Shaping a helical minibinder against a WXG100 protein

The target is a WXG100 family type VII secretion target from Amycolatopsis vancoresmycina. Its site is a long, mostly helical surface where leucines, valines and isoleucines lie among small glycines and alanines and a few tryptophans. An 80-residue minibinder lays two helices along it. All structures and outcomes here are computed predictions, and none has been confirmed by experiment.

Target sequence: SWLMEHVGPLKDALNGLTGNADEIAAQSETWANVAKELGSVSSDLTDAVKADLQSWSGPASDAYRQRGQDVATTLQAAQKGCEGASSGVKTAGEVVAAVRTLVRDIISELVGHLISWA

Starting binder sequence: SELLKIIEEKYDRVVKLIKLVKDLIDKLEKKLEEIEDDGDDDEAAEALRAAIRIAKRIYAILESLKRQIREIAEFVEEQS

Predicted complex (target, then binder):
């Protein structure tokens, strides 16, 4: 009875981590892919803006060039943000997976020792 | 008392895990602020918010685990 009262909550904690860990592991790959696509989209937009500016010349192009430089600066900031998000998402997935494994090992050892003690 | 020694060791490991997850949450929140300040990237921000939400859920589970291990340690100590 005492053993069941203490082993049960430990197993419940593990089950909570297992569900979250599987979801995080699947999302870690998705997070990395999304971050990669955001970087690719930022690069493509930068290239498209440059190409558009090269196809326009003449007196009005000076004002448009300044606007294009402002857009390019904004896209570079977004790309940096995408790279930061990609790194953070990958790190989060790795840390959570490691925590799940360590907690599972902790709980398994405790339960085994408690059973032997009883 | 070998059992109590093992229980205290596992308690300490859970405390270290709690600190690791807390540091992760802090780093993710800082990265989210940087993205929201530098420019609006809704998909990157949503990914970070999801990671933060999951990390906070794990933090709560680890805190509950820490309390349960402490209760077990106290019970074992009373029996010896």
């Amino acid at each position: 009875s005492w053993l069941m009262e203490h082993v049960g909550p430990l197993k419940d904690a593990l089950n909570g981590l297992t569900g979250n860990a599987d979801e995080i592991a699947a999302q870690s790959e998705t997070w990395a892919n999304v971050a990669k696509e955001l970087g690719s989209v930022s690069s493509d937009l930068t290239d498209a803006v440059k190409a558009d500016l090269q196809s326009w010349s003449g007196p009005a192009s000076d004002a448009y060039r300044q606007r294009g430089q402002d857009v390019a600066t904004t896209l570079q900031a977004a790309q940096k943000g995408c790279e930061g998000a990609s790194s953070g998402v990958k790190t989060a997935g790795e840390v959570v997976a490691a925590v799940r494994t360590l907690v599972r090992d902790i709980i398994s050892e405790l339960v085994g020792h408690l059973i032997s003690w009883a | 008392s070998e059992l109590l020694k093992i229980i205290e060791e596992k308690y300490d490991r859970v405390v270290k895990l709690i600190k690791l997850v807390k540091d992760l949450i802090d780093k993710l929140e800082k990265k989210l602020e940087e993205i929201e300040d530098d420019g609006d990237d809704d998909e990157a921000a949503e990914a970070l918010r999801a990671a933060i939400r999951i990390a906070k859920r794990i933090y709560a589970i680890l805190e509950s685990l820490k309390r349960q291990i402490r209760e077990i340690a106290e019970f074992v100590e009373e029996q010896s």

Each candidate carries mutations in the binder and is compared with the template, the best design up to that point.

What happens with K27F, L28D and A55L? The binder's Leu28, in the first helix, rests on target Gly88 and Ala92, while its Lys27 and Ala55 have no steady contact. The candidate comes out behind in the prediction. It has no reliable placement on the target, so contacts cannot explain the loss.

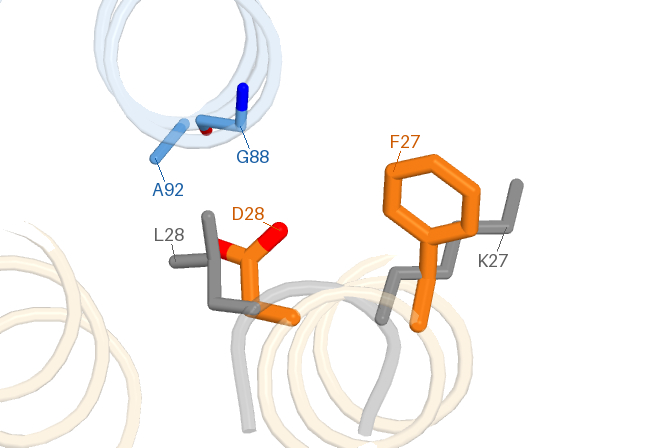
L28D and K27F near target Gly88 and Ala92, with old side chains gray, new ones orange and target residues blue. Throughout, dashed lines are the polar contacts of just the one model drawn; the description keeps to bonds found in a majority of the models.

How do K31I and I58E fare? The binder's Lys31 only grazes target Gly84, Ser87 and Gly88, and its Ile58, in the second helix, lies against target Leu17, Asn20 and Val96. This pair comes out ahead in the prediction and enters the template. Ile31 settles on target Gly84, and Glu58 meets target Leu17, Val96 and Val99. Isoleucine may suit the exposed backbone at a glycine, and glutamate can pack through its carbon stem, but neither mutation can be credited alone.

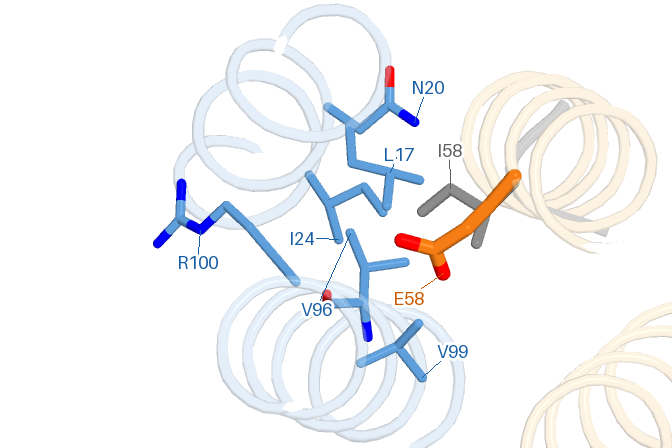
I58E among target Leu17, Asn20, Ile24, Val96, Val99 and Arg100.

What about L24I, E58I and I69A? The binder's Leu24 touches target Thr91, Ala92 and Val95, its Glu58 has the contacts just described, and its Ile69 covers target Leu110. The prediction puts this candidate far behind, with no dependable pose. Reshaping one hydrophobic contact while shrinking another may contribute, as may losing the glutamate.

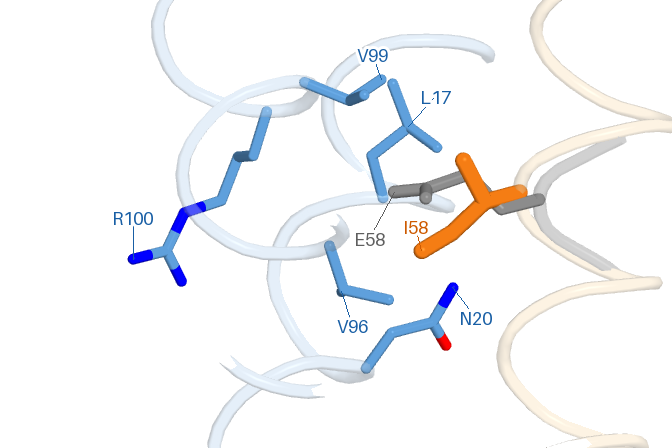
E58I laid onto the template's pose, near target Leu17, Val96 and Val99.

Where do V14W and E43R lead? The binder's Val14 contacts target Ile106, and its Glu43 leans on target Trp31. The candidate lands far behind in the prediction. Trp14 spreads across target Val103, Ile106 and Ile107, and Arg43 forms a salt bridge with target Glu37. However, the binder's Ala44, Ile61 and Leu65 each lose a contact, so the new interactions may come at the expense of the second helix's fit.

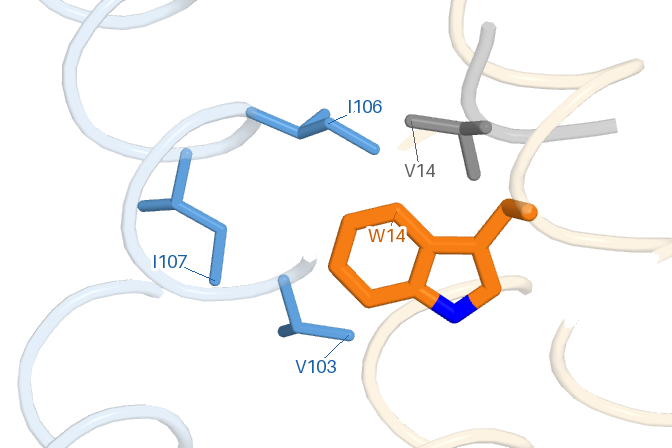
V14W beside target Val103, Ile106 and Ile107.

What does A44P do alone? The binder's Ala44, early in the second helix, touches target Trp31. Proline comes out ahead in the prediction and is carried forward. It keeps Trp31 and adds target Cys82. Proline is often comfortable in a helix's first turn, and its ring probably packs well against the flat tryptophan.

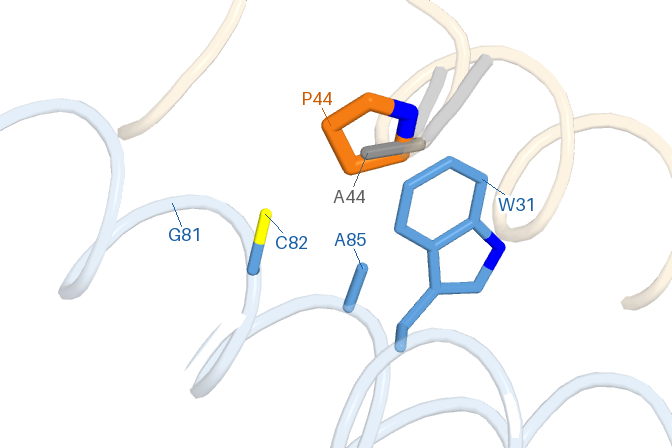
A44P with target Trp31, Gly81, Cys82 and Ala85.

And E71D? The binder's Glu71 just brushes target Trp2 and His6. The candidate comes out about level in the prediction, and the template stays. Asp71 has no steady contact, and the binder's Pro44 loses target Cys82. Position 71 seems peripheral to the interface.

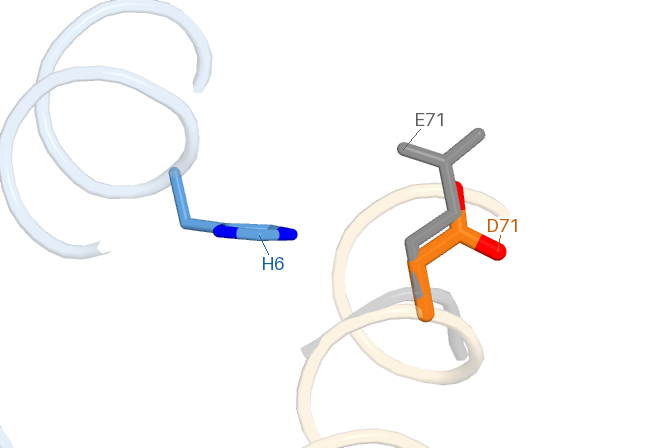
E71D near target His6.

How do R13Q and L17M compare? In the binder's first helix, Arg13 lies on target Ile106 and Leu17 on target Leu102. Together the mutations fall behind in the prediction. Met17 reaches target Val99, Leu102 and Val103, but Gln13 hardly reaches Ile106, and the binder's Val14 loses it too. Uncovering that isoleucine may outweigh methionine's wider reach.

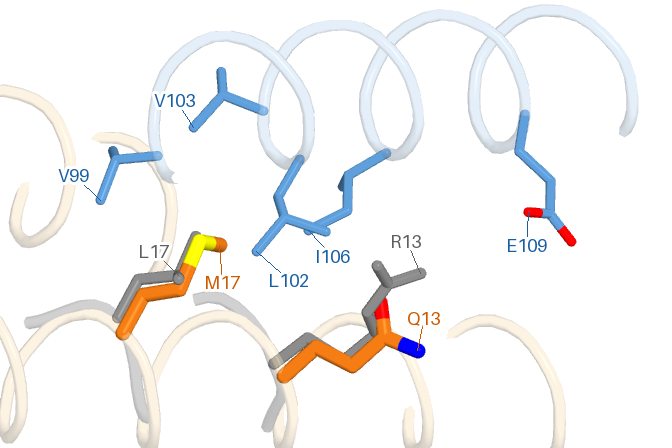
L17M and R13Q along target Val99, Leu102, Val103, Ile106 and Glu109.

What follows from L48F, I54S and E58M? The binder's Leu48 sits on target Ala85 and Gly88, its Ile54 on target Asn20, Ile24 and Val96, and its Glu58 on target Leu17 and Val96. This candidate trails far behind in the prediction. Phe48 meets target Gly88 and Val89, Ser54 keeps only Ile24, and Met58 touches target Leu17, Val99 and Arg100. The binder's Leu24, Leu28 and Ile31 all lose contacts, perhaps because the bulky ring pushes the first helix away.

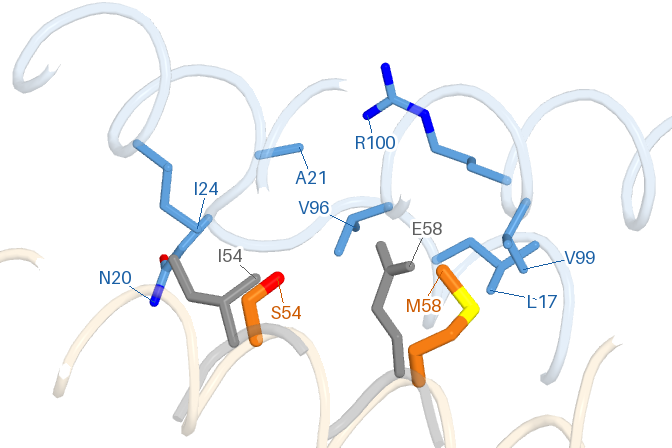
E58M and I54S with target Leu17, Asn20, Ile24, Val96, Val99 and Arg100.

What of L28D with D38N and E71R? The binder's Leu28 covers target Gly88 and Ala92, its Asp38 has no steady partner, and its Glu71 skims target Trp2 and His6. The combination comes out ahead in the prediction and becomes the template. Asp28 keeps Gly88, while Asn38 and Arg71 make no lasting contact. The binder's Leu48 and Ala51 gain target Val89, and its Leu65 gains target Ala13. The second helix may seat better, though the responsible mutation is unknown. L28D also appeared in the first candidate, so its company seems to matter.

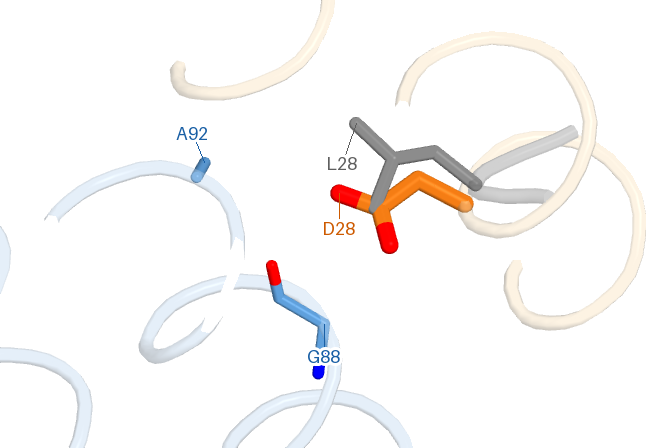
L28D beside target Gly88 and Ala92.

How does the design respond to I35H, L48E and E58L? The binder's Ile35 touches target Ala85, its Leu48 target Gly88 and Val89, and its Glu58 target Leu17 and Val96. In the prediction it drops far behind. The pose shifts, His35 loses steady contact, Glu48 only grazes the surface, and Leu58 moves to target Ala92, Val95 and Val96. The binder's Lys10 trades its salt bridge with target Glu109 for one with Asp105. Polar groups at 35 and 48 probably suit this nonpolar patch poorly.

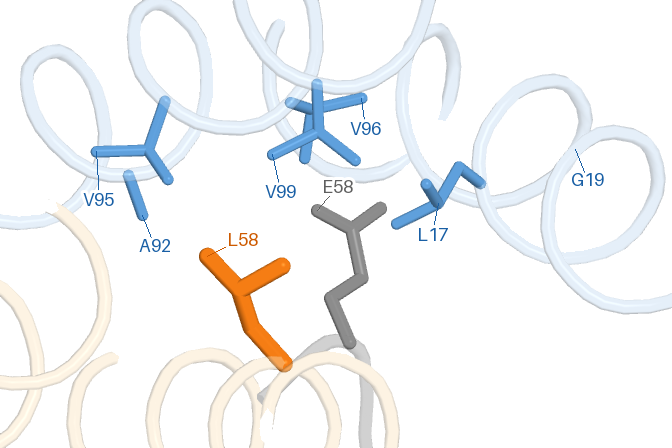
E58L near target Leu17, Ala92, Val95 and Val96.

What is the effect of D28G? The binder's Asp28 rests on target Gly88. This single mutation leaves the candidate far behind in the prediction. Gly28 makes no steady contact. Both leucine and aspartate reach the target here, whereas glycine has no side chain to offer and may also loosen the helix.

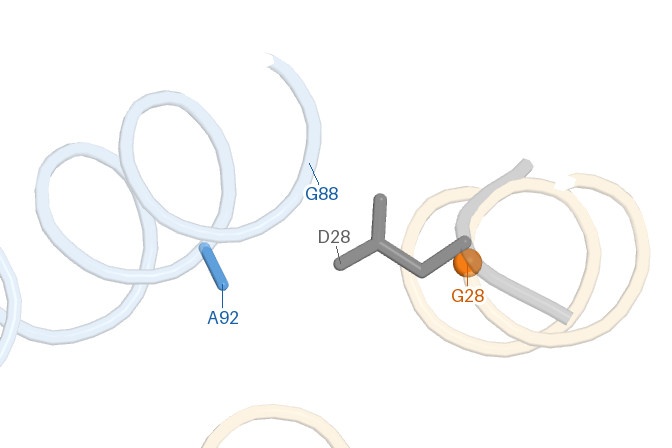
D28G opposite target Gly88 and Ala92.

And L48H by itself? The binder's Leu48 lies against target Gly88 and Val89. Histidine comes out far behind in the prediction. It finds no steady partner, and the binder's Leu24, Asp28 and Ile31 lose contacts as well. Together with the phenylalanine and glutamate candidates, this suggests that the spot needs an aliphatic side chain of about leucine's size.

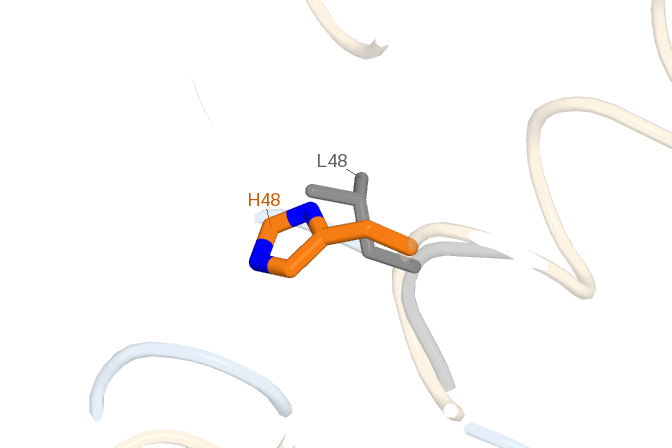
L48H with the old binder laid onto the new pose and no target residue close enough to draw.

What do K27F, A55L and S64R bring? The binder's Lys27, Ala55 and Ser64 all lack steady target contacts. The prediction places the candidate behind. Of the new side chains only Leu55 engages, at target Ala92, while the binder's Ile35 loses target Ala85 and its Leu48 loses target Val89. Extra bulk at 55 may prop the surfaces apart. K27F and A55L have now lost together twice, without being separated.

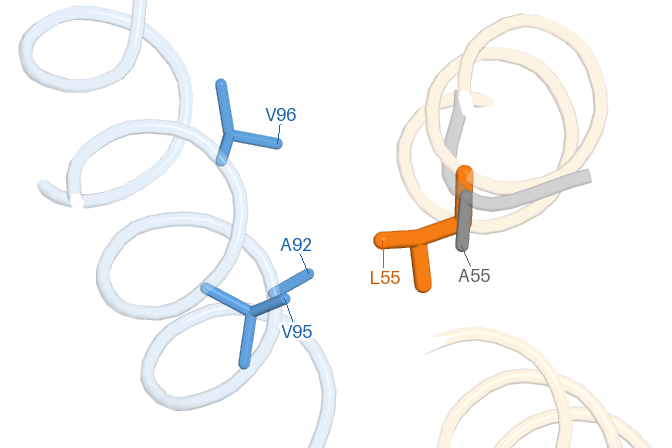
A55L facing target Ala92, Val95 and Val96.

How do L20M, P44A and L65A turn out? The binder's Leu20 contacts target Val95, its Pro44 target Trp31 and Cys82, and its Leu65 target Ala13, Val103 and Ile107. The candidate finishes far behind in the prediction. The pose moves, Met20 and Ala65 scarcely reach the target, and Ala44 lands on target Ala78. The salt bridge from the binder's Lys10 to target Glu109 also goes. Giving up the proline and a well-embedded leucine plausibly removes the anchors that hold the binder in place.

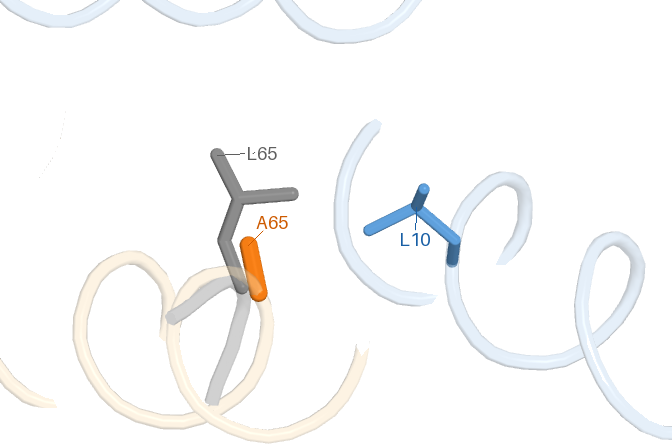
L65A near target Leu10, with the old binder laid onto the new pose.

What happens with K10D and E58R? The binder's Lys10 lies on target Ile106 and pairs with target Glu109, and its Glu58 touches target Leu17 and Val96. These charge reversals come out far behind in the prediction, and no trustworthy pose emerges. Asp10 could repel Glu109, and Arg58 could repel the nearby target Arg100, but both explanations are conjecture.

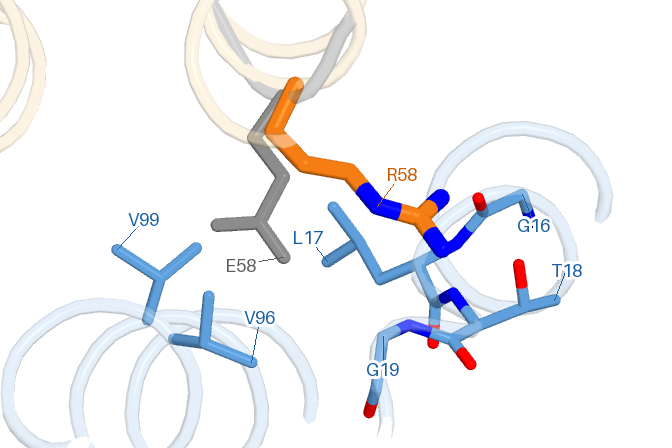
E58R laid onto the template's pose, near target Gly16, Leu17, Val96 and Val99.

Where do E43G, P44V and F75H leave the design? The binder's Glu43 and Pro44 share target Trp31, with Pro44 also on Cys82, and its Phe75 contacts target Trp2 and Trp117. It comes out behind in the prediction. Gly43 nearly loses Trp31, although Val44 adds target Ala85 and His75 keeps both its tryptophans while hydrogen bonding to Trp2. Thinner cover on Trp31 or a floppier start to the helix may be the cost.

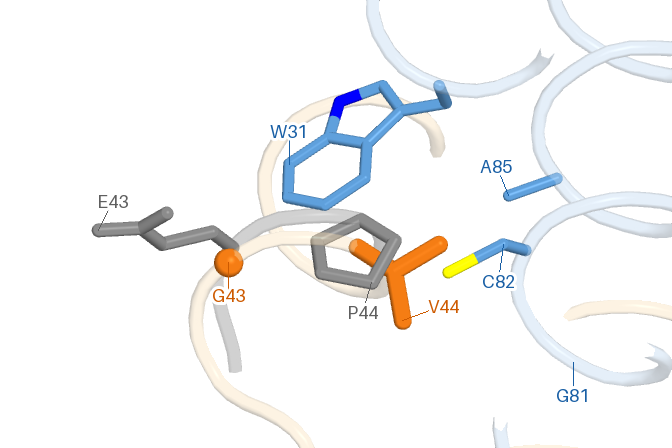
P44V and E43G around target Trp31, Gly81, Cys82 and Ala85.

What about L17A, R57F and F75V? The binder's Leu17 touches target Leu102, its Arg57 hydrogen bonds to the backbone of target Gly16, and its Phe75 spans target Trp2 and Trp117. This set also ends up behind in the prediction. Ala17 barely reaches Leu102, Phe57 exchanges the hydrogen bond for contact with target Leu17, and Val75 keeps only Trp2. The binder's Arg13 and Val14 lose target Ile106 too, so the smaller side chains probably leave hydrophobic surface bare.

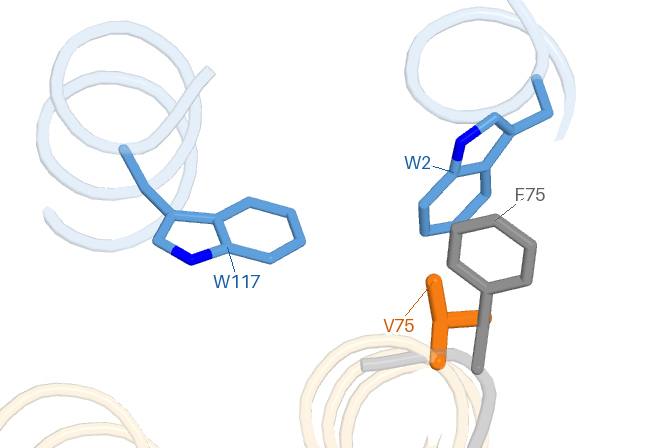
F75V with target Trp2 and Trp117.

How does L62Q fare? The binder's Leu62 rests on target Val99. Glutamine falls behind in the prediction. It moves to target Val103, and the binder's Glu58 gains a salt bridge with target Arg100 but leaves target Leu17 and Val96. The binder's Leu20 also loses target Val95. A polar amide seems a poor match for this valine-rich stretch.

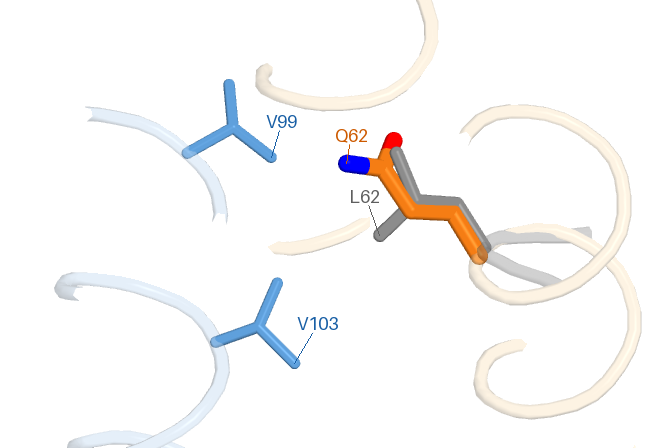
L62Q beside target Val99 and Val103.

What comes of I6F and I35M? The binder's Ile6 touches target His113, and its Ile35 target Ala85. The prediction has the pair behind. Phe6 adds target Glu109 and Leu110, and Met35 adds target Gly81, while the binder's Leu3 loses His113. The contacts do not clearly explain this result.

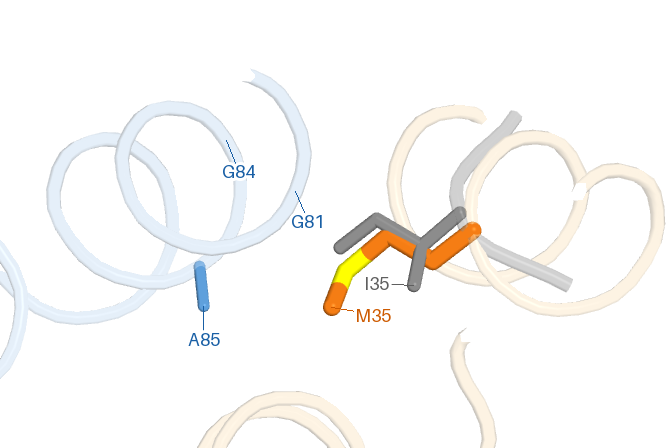
I35M near target Gly81, Gly84 and Ala85.

The best design overall carries L28D, K31I, D38N, A44P, I58E and E71R. It comes out far ahead of the start in the prediction, and its modelled interface is confident.

Final binder sequence: SELLKIIEEKYDRVVKLIKLVKDLIDKDEKILEEIEDNGDDDEPAEALRAAIRIAKREYAILESLKRQIRRIAEFVEEQS

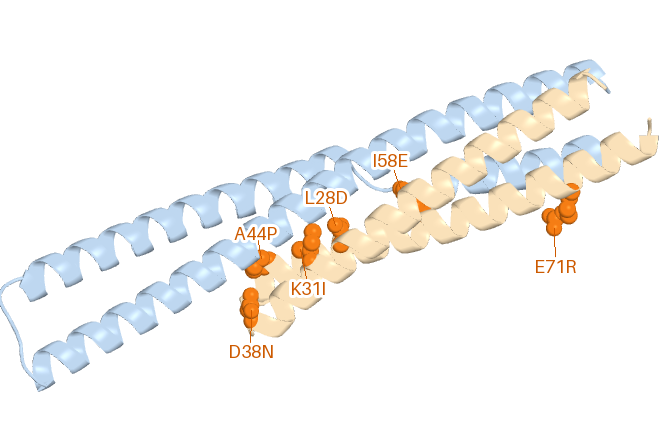
The final complex, with the target pale blue, the binder pale orange and side chains that differ from the start as orange spheres.

For this target, the predictions favor a continuous strip of mostly medium-sized hydrophobic side chains on both helices. The clearest preferences, from single mutations, are the binder's Pro44 against target Trp31 and Cys82, its Leu48 against target Gly88 and Val89, its Leu62 against target Val99, and a side chain at position 28 that reaches target Gly88.

Combined mutations give softer support for keeping the binder's Val14, Leu17, Leu20, Leu24, Ile31, Ile35, Ile54, Leu65 and Ile69 along that strip, and its Phe75 by target Trp2 and Trp117. The favored design also has Lys10 paired with target Glu109, Arg57 bonded to the backbone of target Gly16, and glutamate at 58, where every replacement belongs to a losing candidate.

The predictions disfavor glycine at 28, polar side chains at 48 and 62, and, less certainly, shrinking the hydrophobic anchors or reversing the charges at 10 and 58. Larger side chains often add local contacts while others are lost nearby, so the fit of the whole strip appears to matter more than the reach of any one residue.